The target is a DUF4354 family protein from Pseudomonas.

Target sequence: MKNAMALTLAGLLAAPSLGFAAAPDAVMVFARQGDKGSVSVGDKHFRTQAFKVRLVNAAKSEISLKNSCLVAQSAAGQSFRLDTVDEELTADTLKPGASVEGDAIFASEDDAVYGASLVRLSDRCK

Starting minibinder sequence: MTIDELVEIVIKEFKKQAEIDAKENRELIKEVIKEMAKDNWPWSIVINKGGGKKYILDVNEKLEQ

The predicted pose of the binder on its target:
């Protein structure tokens, strides 16, 4: 048993992707839960979970974020859509060694989004 | 665990995932971790490797300076 340092190291989920269109590699996403909320607009009701998010480009080259989106995810693997995001996190590119920070708010119809514990970049933005 | 120890873990895993020169990014990563460590836990780091592969680190305790 080697994991005595209170760090949880989640295993690699291997789903090999085709070719050359890639989610940005070398991007780190740091995230901490923020405020929980709920919204009623007309007859629509949904729950929200905010995160403080920082994106870090640790690569030697500029990366494109244009085809990427932020997705929140629970430990059980359920994903949640982005509802609202600070403009700092909407940059089209991120220069080598740069980072950006802001709030991102995710949503679900029920309260499942309150279980979201991490934020990741996805190339599946629909 | 200390901030420096977490930095080394992140650098090691990042090199495995992203094929980058860790020397140039060590101070950036350390600065970000210091900022995240000022607040409470838990928080997370996700290292993207293209093709849907991700490495996830959960920080579940306060880091020591």
């Amino acid at each position: 048993m080697k994991n005595a340092m209170a760090l949880t190291l989640a295993g690699l989920l291997a789903a090999p992707s085709l070719g050359f269109a890639a989610a940005p590699d070398a991007v780190m996403v740091f995230a901490r839960q923020g405020d929980k909320g709920s919204v009623s607009v007309g007859d629509k009701h949904f729950r929200t979970q905010a995160f403080k998010v920082r994106l870090v480009n640790a690569a030697k080259s500029e990366i494109s974020l244009k085809n990427s989106c932020l997705v929140a995810q629970s430990a059980a693997g359920q994903s949640f859509r982005l509802d609202t995001v600070d403009e700092e996190l909407t940059a089209d590119t991120l220069k080598p060694g740069a980072s950006v920070e802001g709030d991102a708010i995710f949503a679900s119809e029920d309260d499942a989004v309150y279980g979201a514990s991490l934020v990741r970049l996805s190339d599946r933005c629909k | 665990m200390t901030i420096d120890e977490l930095v080394e873990i992140v650098i090691k895993e990042f090199k495995k995932q992203a094929e980058i020169d860790a020397k140039e990014n060590r101070e950036l990563i350390k600065e970000v971790i210091k900022e995240m460590a000022k607040d409470n836990w838990p928080w997370s780091i996700v290292i993207n490797k293209g093709g849907g592969k991700k490495y996830i680190l959960d920080v579940n305790e306060k880091l020591e300076q």

All structures and binding outcomes here were predicted by a computational model, and none was measured experimentally.

The first variant made D21Q/K54S in the starting design, the initial parent. The binder's loop residue D21 lay against target K60, and K54, on its second strand, against the like-charged target R120. Predicted binding was reduced. The variant could not be placed reliably on the target, so no contacts showed which mutation was responsible.

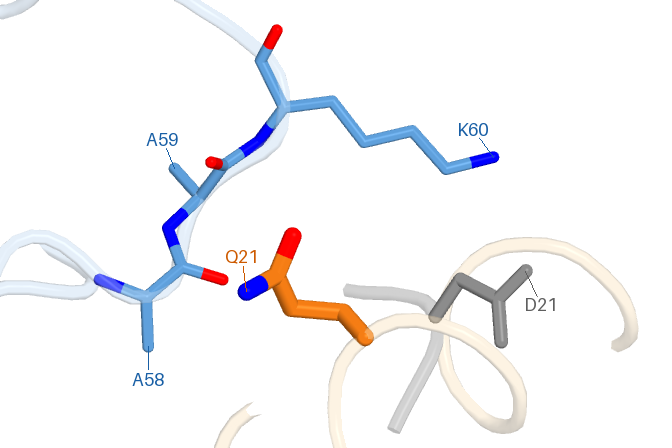
D21Q laid onto the parent's pose near target A58, A59 and K60, with the old side chain gray, the new one orange and target residues blue. In every panel, a dashed line is a polar contact in that particular model; the description keeps to bonds found in a majority of the models.

E5Y changed a first-helix residue with no consistent target contact. Predicted binding was essentially unchanged, and the parent was kept. Y5 found no steady partner either, which suggests a position outside the interface, although binder F14 now met target A59 and binder E19 formed a salt bridge with target K60.

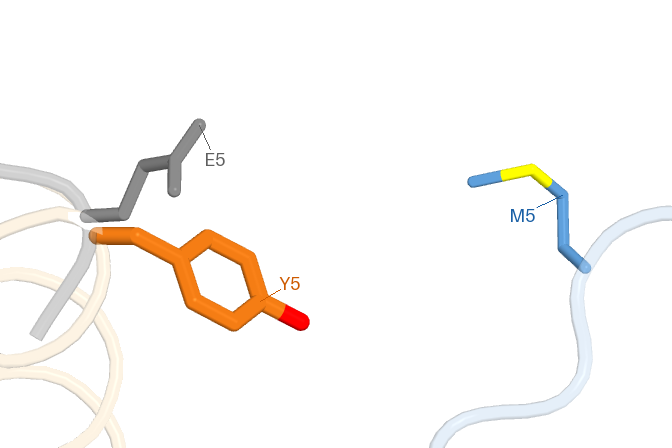
E5Y, shown with target M5.

In E24R/I45M, the original loop glutamate grazed target K60, while I45, on the first strand, rested on target F30. The pair greatly reduced predicted binding and left no dependable pose. Arginine may repel K60, and flexible methionine may support the strand less well than β-branched isoleucine, but neither was tested alone.

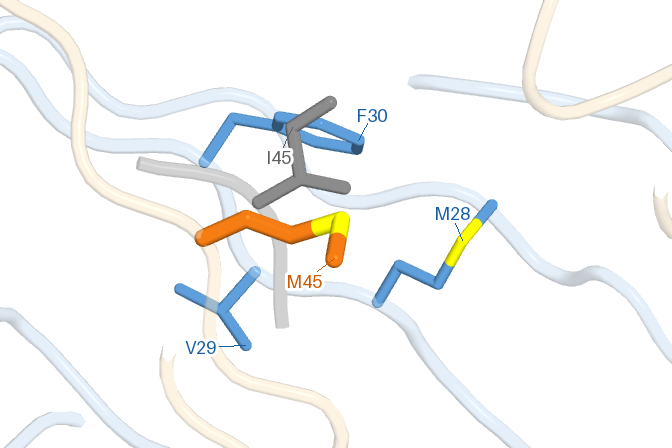
I45M beside target M28, V29 and F30.

V46K replaced a first-strand valine that shared a backbone hydrogen bond with target V29 and leaned on target L118. Predicted binding was reduced, and the binder's placement became uncertain. A charged side chain probably suits this hydrophobic strand pairing poorly.

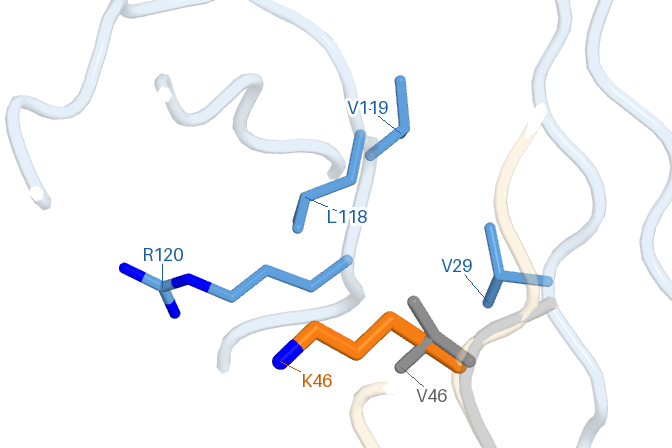
V46K with target V29, L118, V119 and R120.

D21Y altered only the loop aspartate lying against target K60. Predicted binding was sharply reduced. No reliable complex emerged, but the loop may need a small residue here, or a negative charge near the lysine.

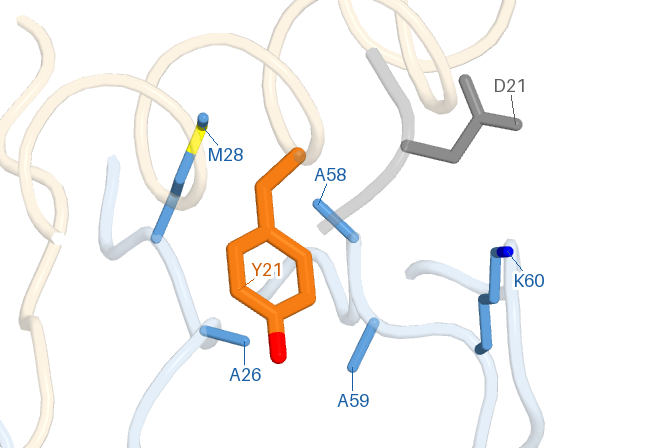
D21Y laid onto the parent's pose, near target A26, M28, A58, A59 and K60.

M36E/K53M changed a second-helix methionine that covered target F30, A31 and R32, with a backbone hydrogen bond to R32, and a second-strand lysine that scarcely reached target L13. With predicted binding about unchanged, the parent stayed. In a shifted pose, E36 touched F30 and formed a salt bridge with target R54, but sat near the like-charged target E101. M53 lay on target L118 and R120. The gains may have offset the lost packing.

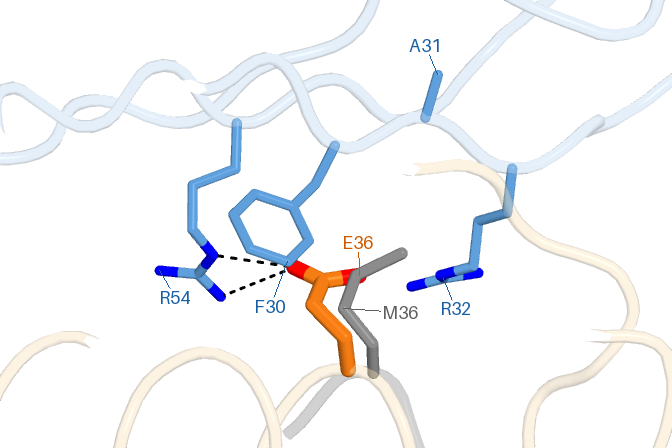
M36E with target F30, A31, R32 and R54.

I47G removed a first-strand side chain that only brushed target V27 and M28. This greatly reduced predicted binding, with no trustworthy pose. Since I47 made so little contact, the likely cause is that flexible glycine destabilized the strand or the binder's own core.

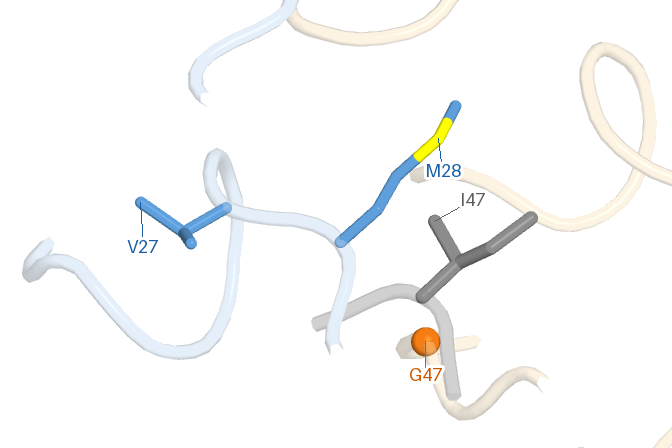
I47G beside target V27 and M28.

N48K/I56Y involved both binder strands: N48 had glancing contact with target P24 to V27 and L121, and I56 rested on target L118. Predicted binding was reduced. K48 made a backbone hydrogen bond with V27 and met target L121 and S122, while Y56 stayed on L118. These contacts did not explain the loss, though the pose moved, perhaps to accommodate the larger side chains.

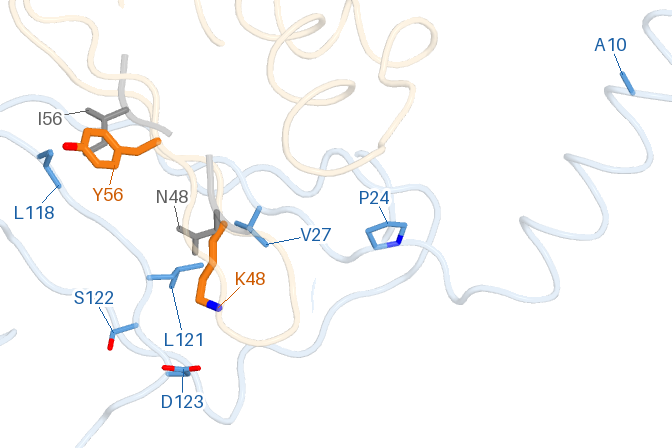
N48K/I56Y with target residues including V27, L118, L121 and S122.

K54E reversed the charge of the second-strand lysine lying against target R120. It left predicted binding roughly unchanged and was not retained. E54 kept the contact and turned a like-charge pairing into a salt bridge, which may be worth little where water screens the charges.

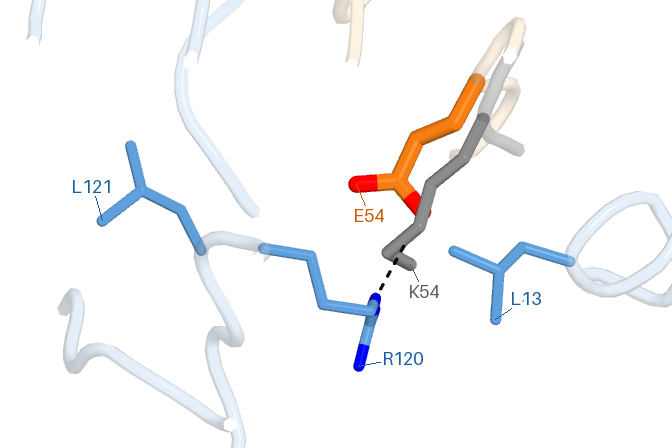
K54E with target L13, R120 and L121.

V32I/N48V replaced a second-helix valine seated on target F30, R54 and V56, along with the lightly engaged strand asparagine. The result was reduced predicted binding, without a reliable pose. Isoleucine may crowd the site, or position 48 may prefer a polar amide; the two effects could not be separated.

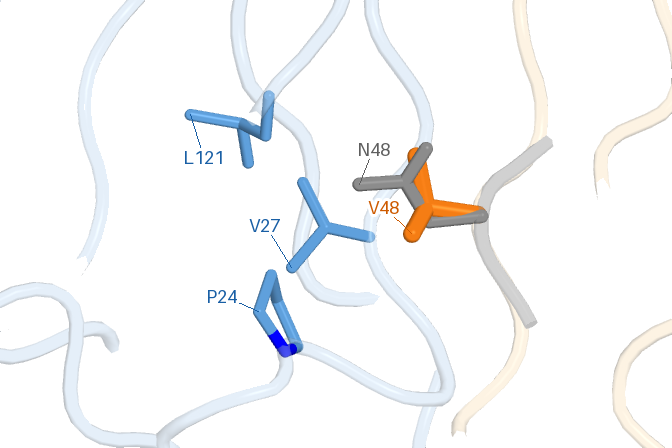
N48V near target P24, V27 and L121.

Q17L changed a first-helix glutamine that had no regular partner on the target. Predicted binding improved, and this variant became the parent. L17 also lacked a partner, but binder F14 gained target A59, and binder E19 lay against target K60 with a backbone hydrogen bond. Leucine may have acted indirectly, steadying the helix and the following loop.

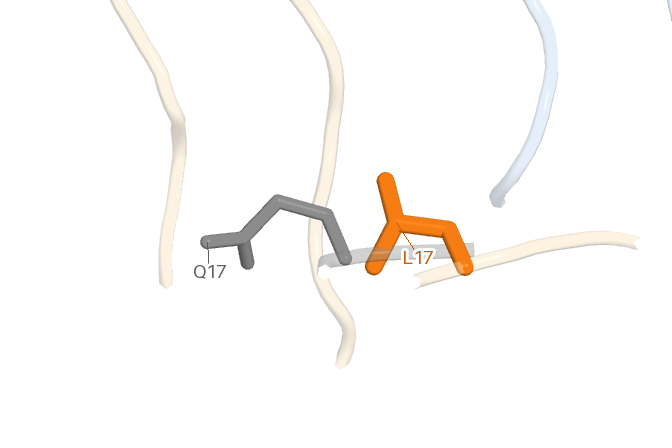
Q17L, with no target residue close enough to be drawn.

W41K replaced a loop tryptophan that made no lasting target contact. It improved predicted binding and was carried forward with Q17L. K41 lay along target R32, and binder E35 gained a backbone hydrogen bond to that arginine, while other packing contacts came and went. Since lysine and arginine are both positive, a better-seated loop is a likelier reason than charge.

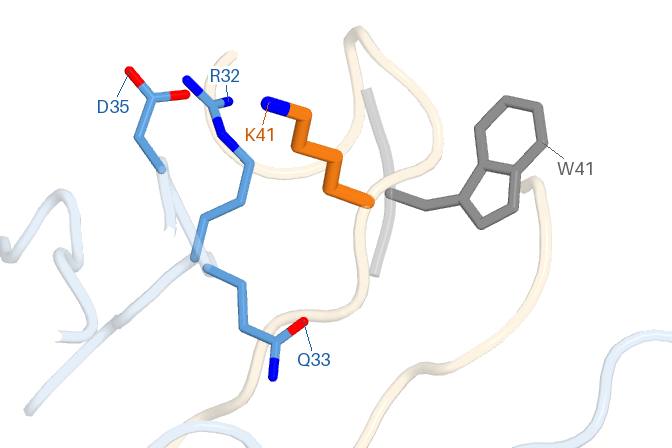
W41K with target R32, Q33 and D35.

Next came D21M/L28R. In the parent, D21 shared a backbone hydrogen bond with target A58 and touched target K60, while L28, on the second helix, sat on target V56. Predicted binding was greatly reduced. M21 instead met target M28, and R28 hydrogen-bonded to the backbone of target G97. Both positions had left their former partners, and either could account for the loss.

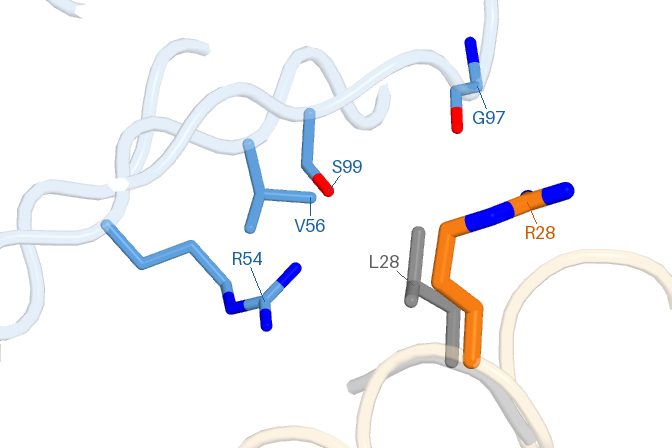
L28R with target R54, V56, G97 and S99.

E19G/W43F changed a loop glutamate that now only skimmed target A26 and A58 to K60, and a first-strand tryptophan lying on target F30 and R32. Predicted binding improved, and both mutations joined the parent. G19 had no consistent contact and F43 kept only R32. Binder I20 moved from A58 onto A59 and K60, and binder V10 regained target M28. Glycine may have let the loop settle, or the smaller ring may fit better, but neither was isolated.

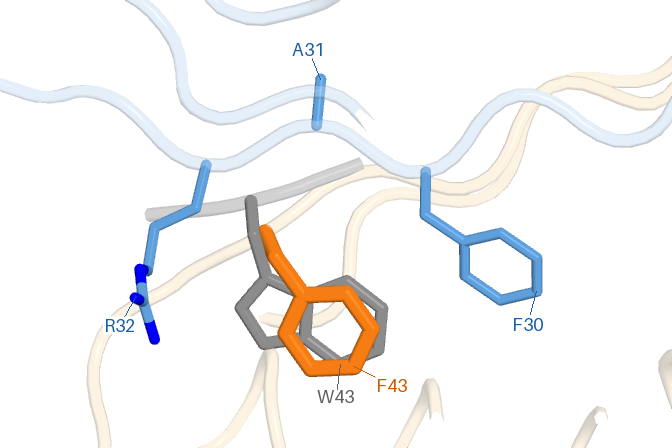
W43F beside target F30, A31 and R32.

D21W/A37E replaced the loop aspartate, whose backbone now hydrogen-bonded to target K60, and a second-helix alanine just within reach of target R32. Predicted binding was strongly reduced. Both new residues made only marginal contact, and the losses included the salt bridge from binder E24 to K60. Although A37E may have contributed, every variant replacing D21 fared worse, suggesting that aspartate helps shape this loop.

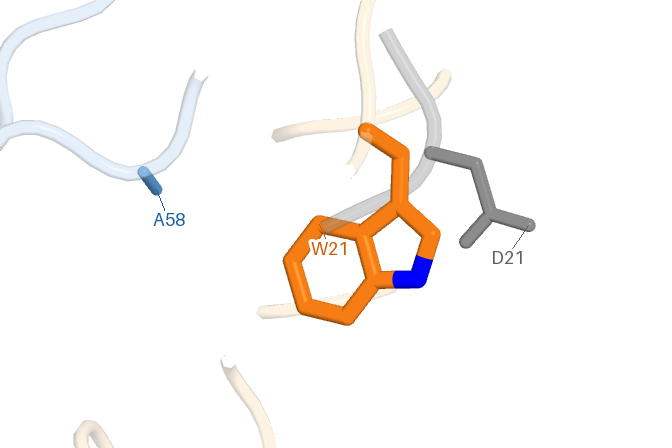
D21W near target A58.

I45W enlarged the first-strand residue resting on target F30. This reduced predicted binding. W45 reached both target M28 and F30, but the binder shifted, parting its I20 from target K60 and its N25 from target A58. The bulky ring probably gained local contact at the loop's expense.

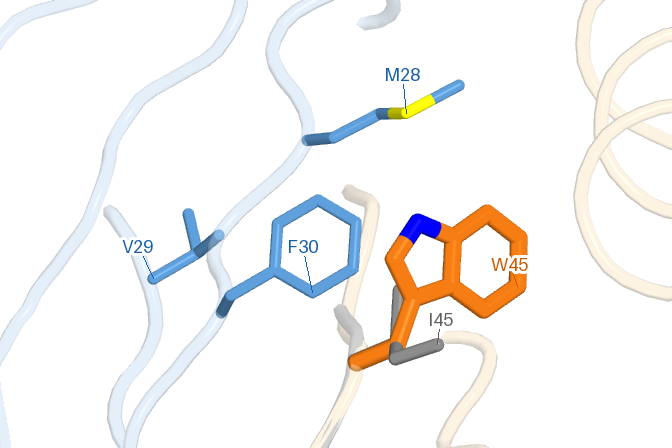
I45W with target M28, V29 and F30.

N48Q lengthened a first-strand asparagine that by now paired with the backbone of target V27, touched target L121 and hydrogen-bonded to its backbone. Predicted binding improved, making this variant the parent. Q48 kept those contacts and added target R120, while binder S44 gained a hydrogen bond to the backbone of target S117. The extra methylene probably gave more reach while preserving the amide.

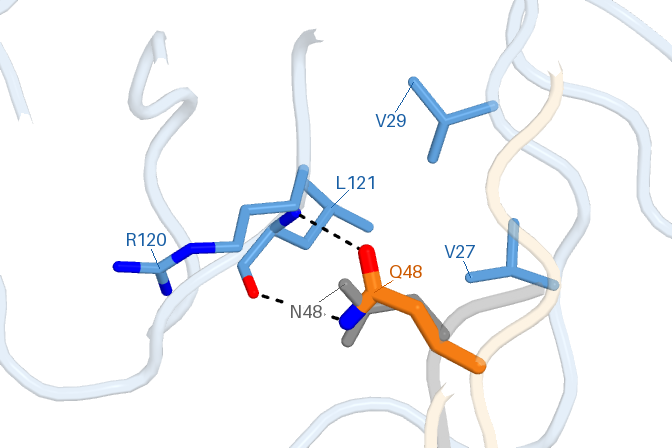
N48Q with target V27, V29, R120 and L121.

N25I/S44V replaced two polar residues. Loop residue N25 touched target A58 and hydrogen-bonded to its backbone; first-strand S44 did likewise with the backbones of target A31 and S117 and leaned on target L118. Predicted binding was about unchanged, so the parent was kept. The side-chain hydrogen bonds disappeared, but packing on A58 and L118 and the backbone pairing with A31 survived. Binder K49 gained a salt bridge with target D25, which may have helped compensate.

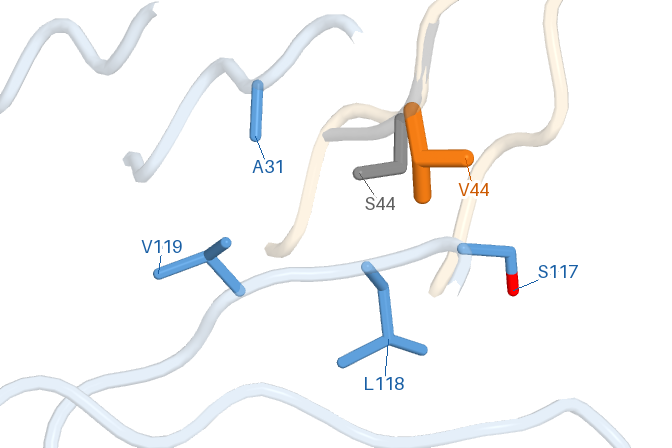
S44V with target A31, S117, L118 and V119.

The best design overall carried Q17L/E19G/W41K/W43F/N48Q. Its predicted binding was greatly improved over the start, and its interface was modelled with confidence.

Final minibinder sequence: MTIDELVEIVIKEFKKLAGIDAKENRELIKEVIKEMAKDNKPFSIVIQKGGGKKYILDVNEKLEQ

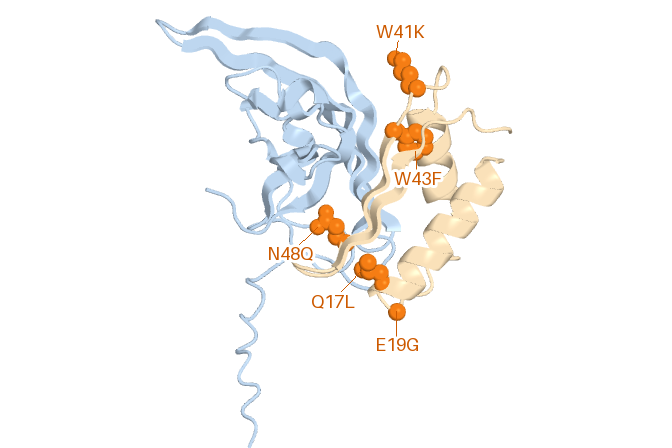
The final complex, with the target pale blue, the binder pale orange and the side chains that differ from the start as orange spheres.

Against this target, the predictions favor a binder strand whose backbone at positions 44, 46 and 48 pairs with target A31, V29 and V27. They favor β-branched hydrophobic residues at binder positions 45 to 47, and glutamine at 48 to reach target R120 and L121. Nonpolar helix residues, including binder F14, L28, I29, V32 and M36, cover the patch around target M28, F30 and V56. In the loop facing target A58 to K60, aspartate is preferred at 21, and glutamate at 24 supplies a salt bridge. Leucine at 17, lysine at 41 and the G19/F43 pair also helped, possibly by positioning their neighbours.

The predictions disfavor replacing binder D21, or placing tryptophan at 45, lysine at 46 or glycine at 47. Added salt bridges were not enough to improve predicted binding, and extra contacts brought no benefit when the binder's pose shifted.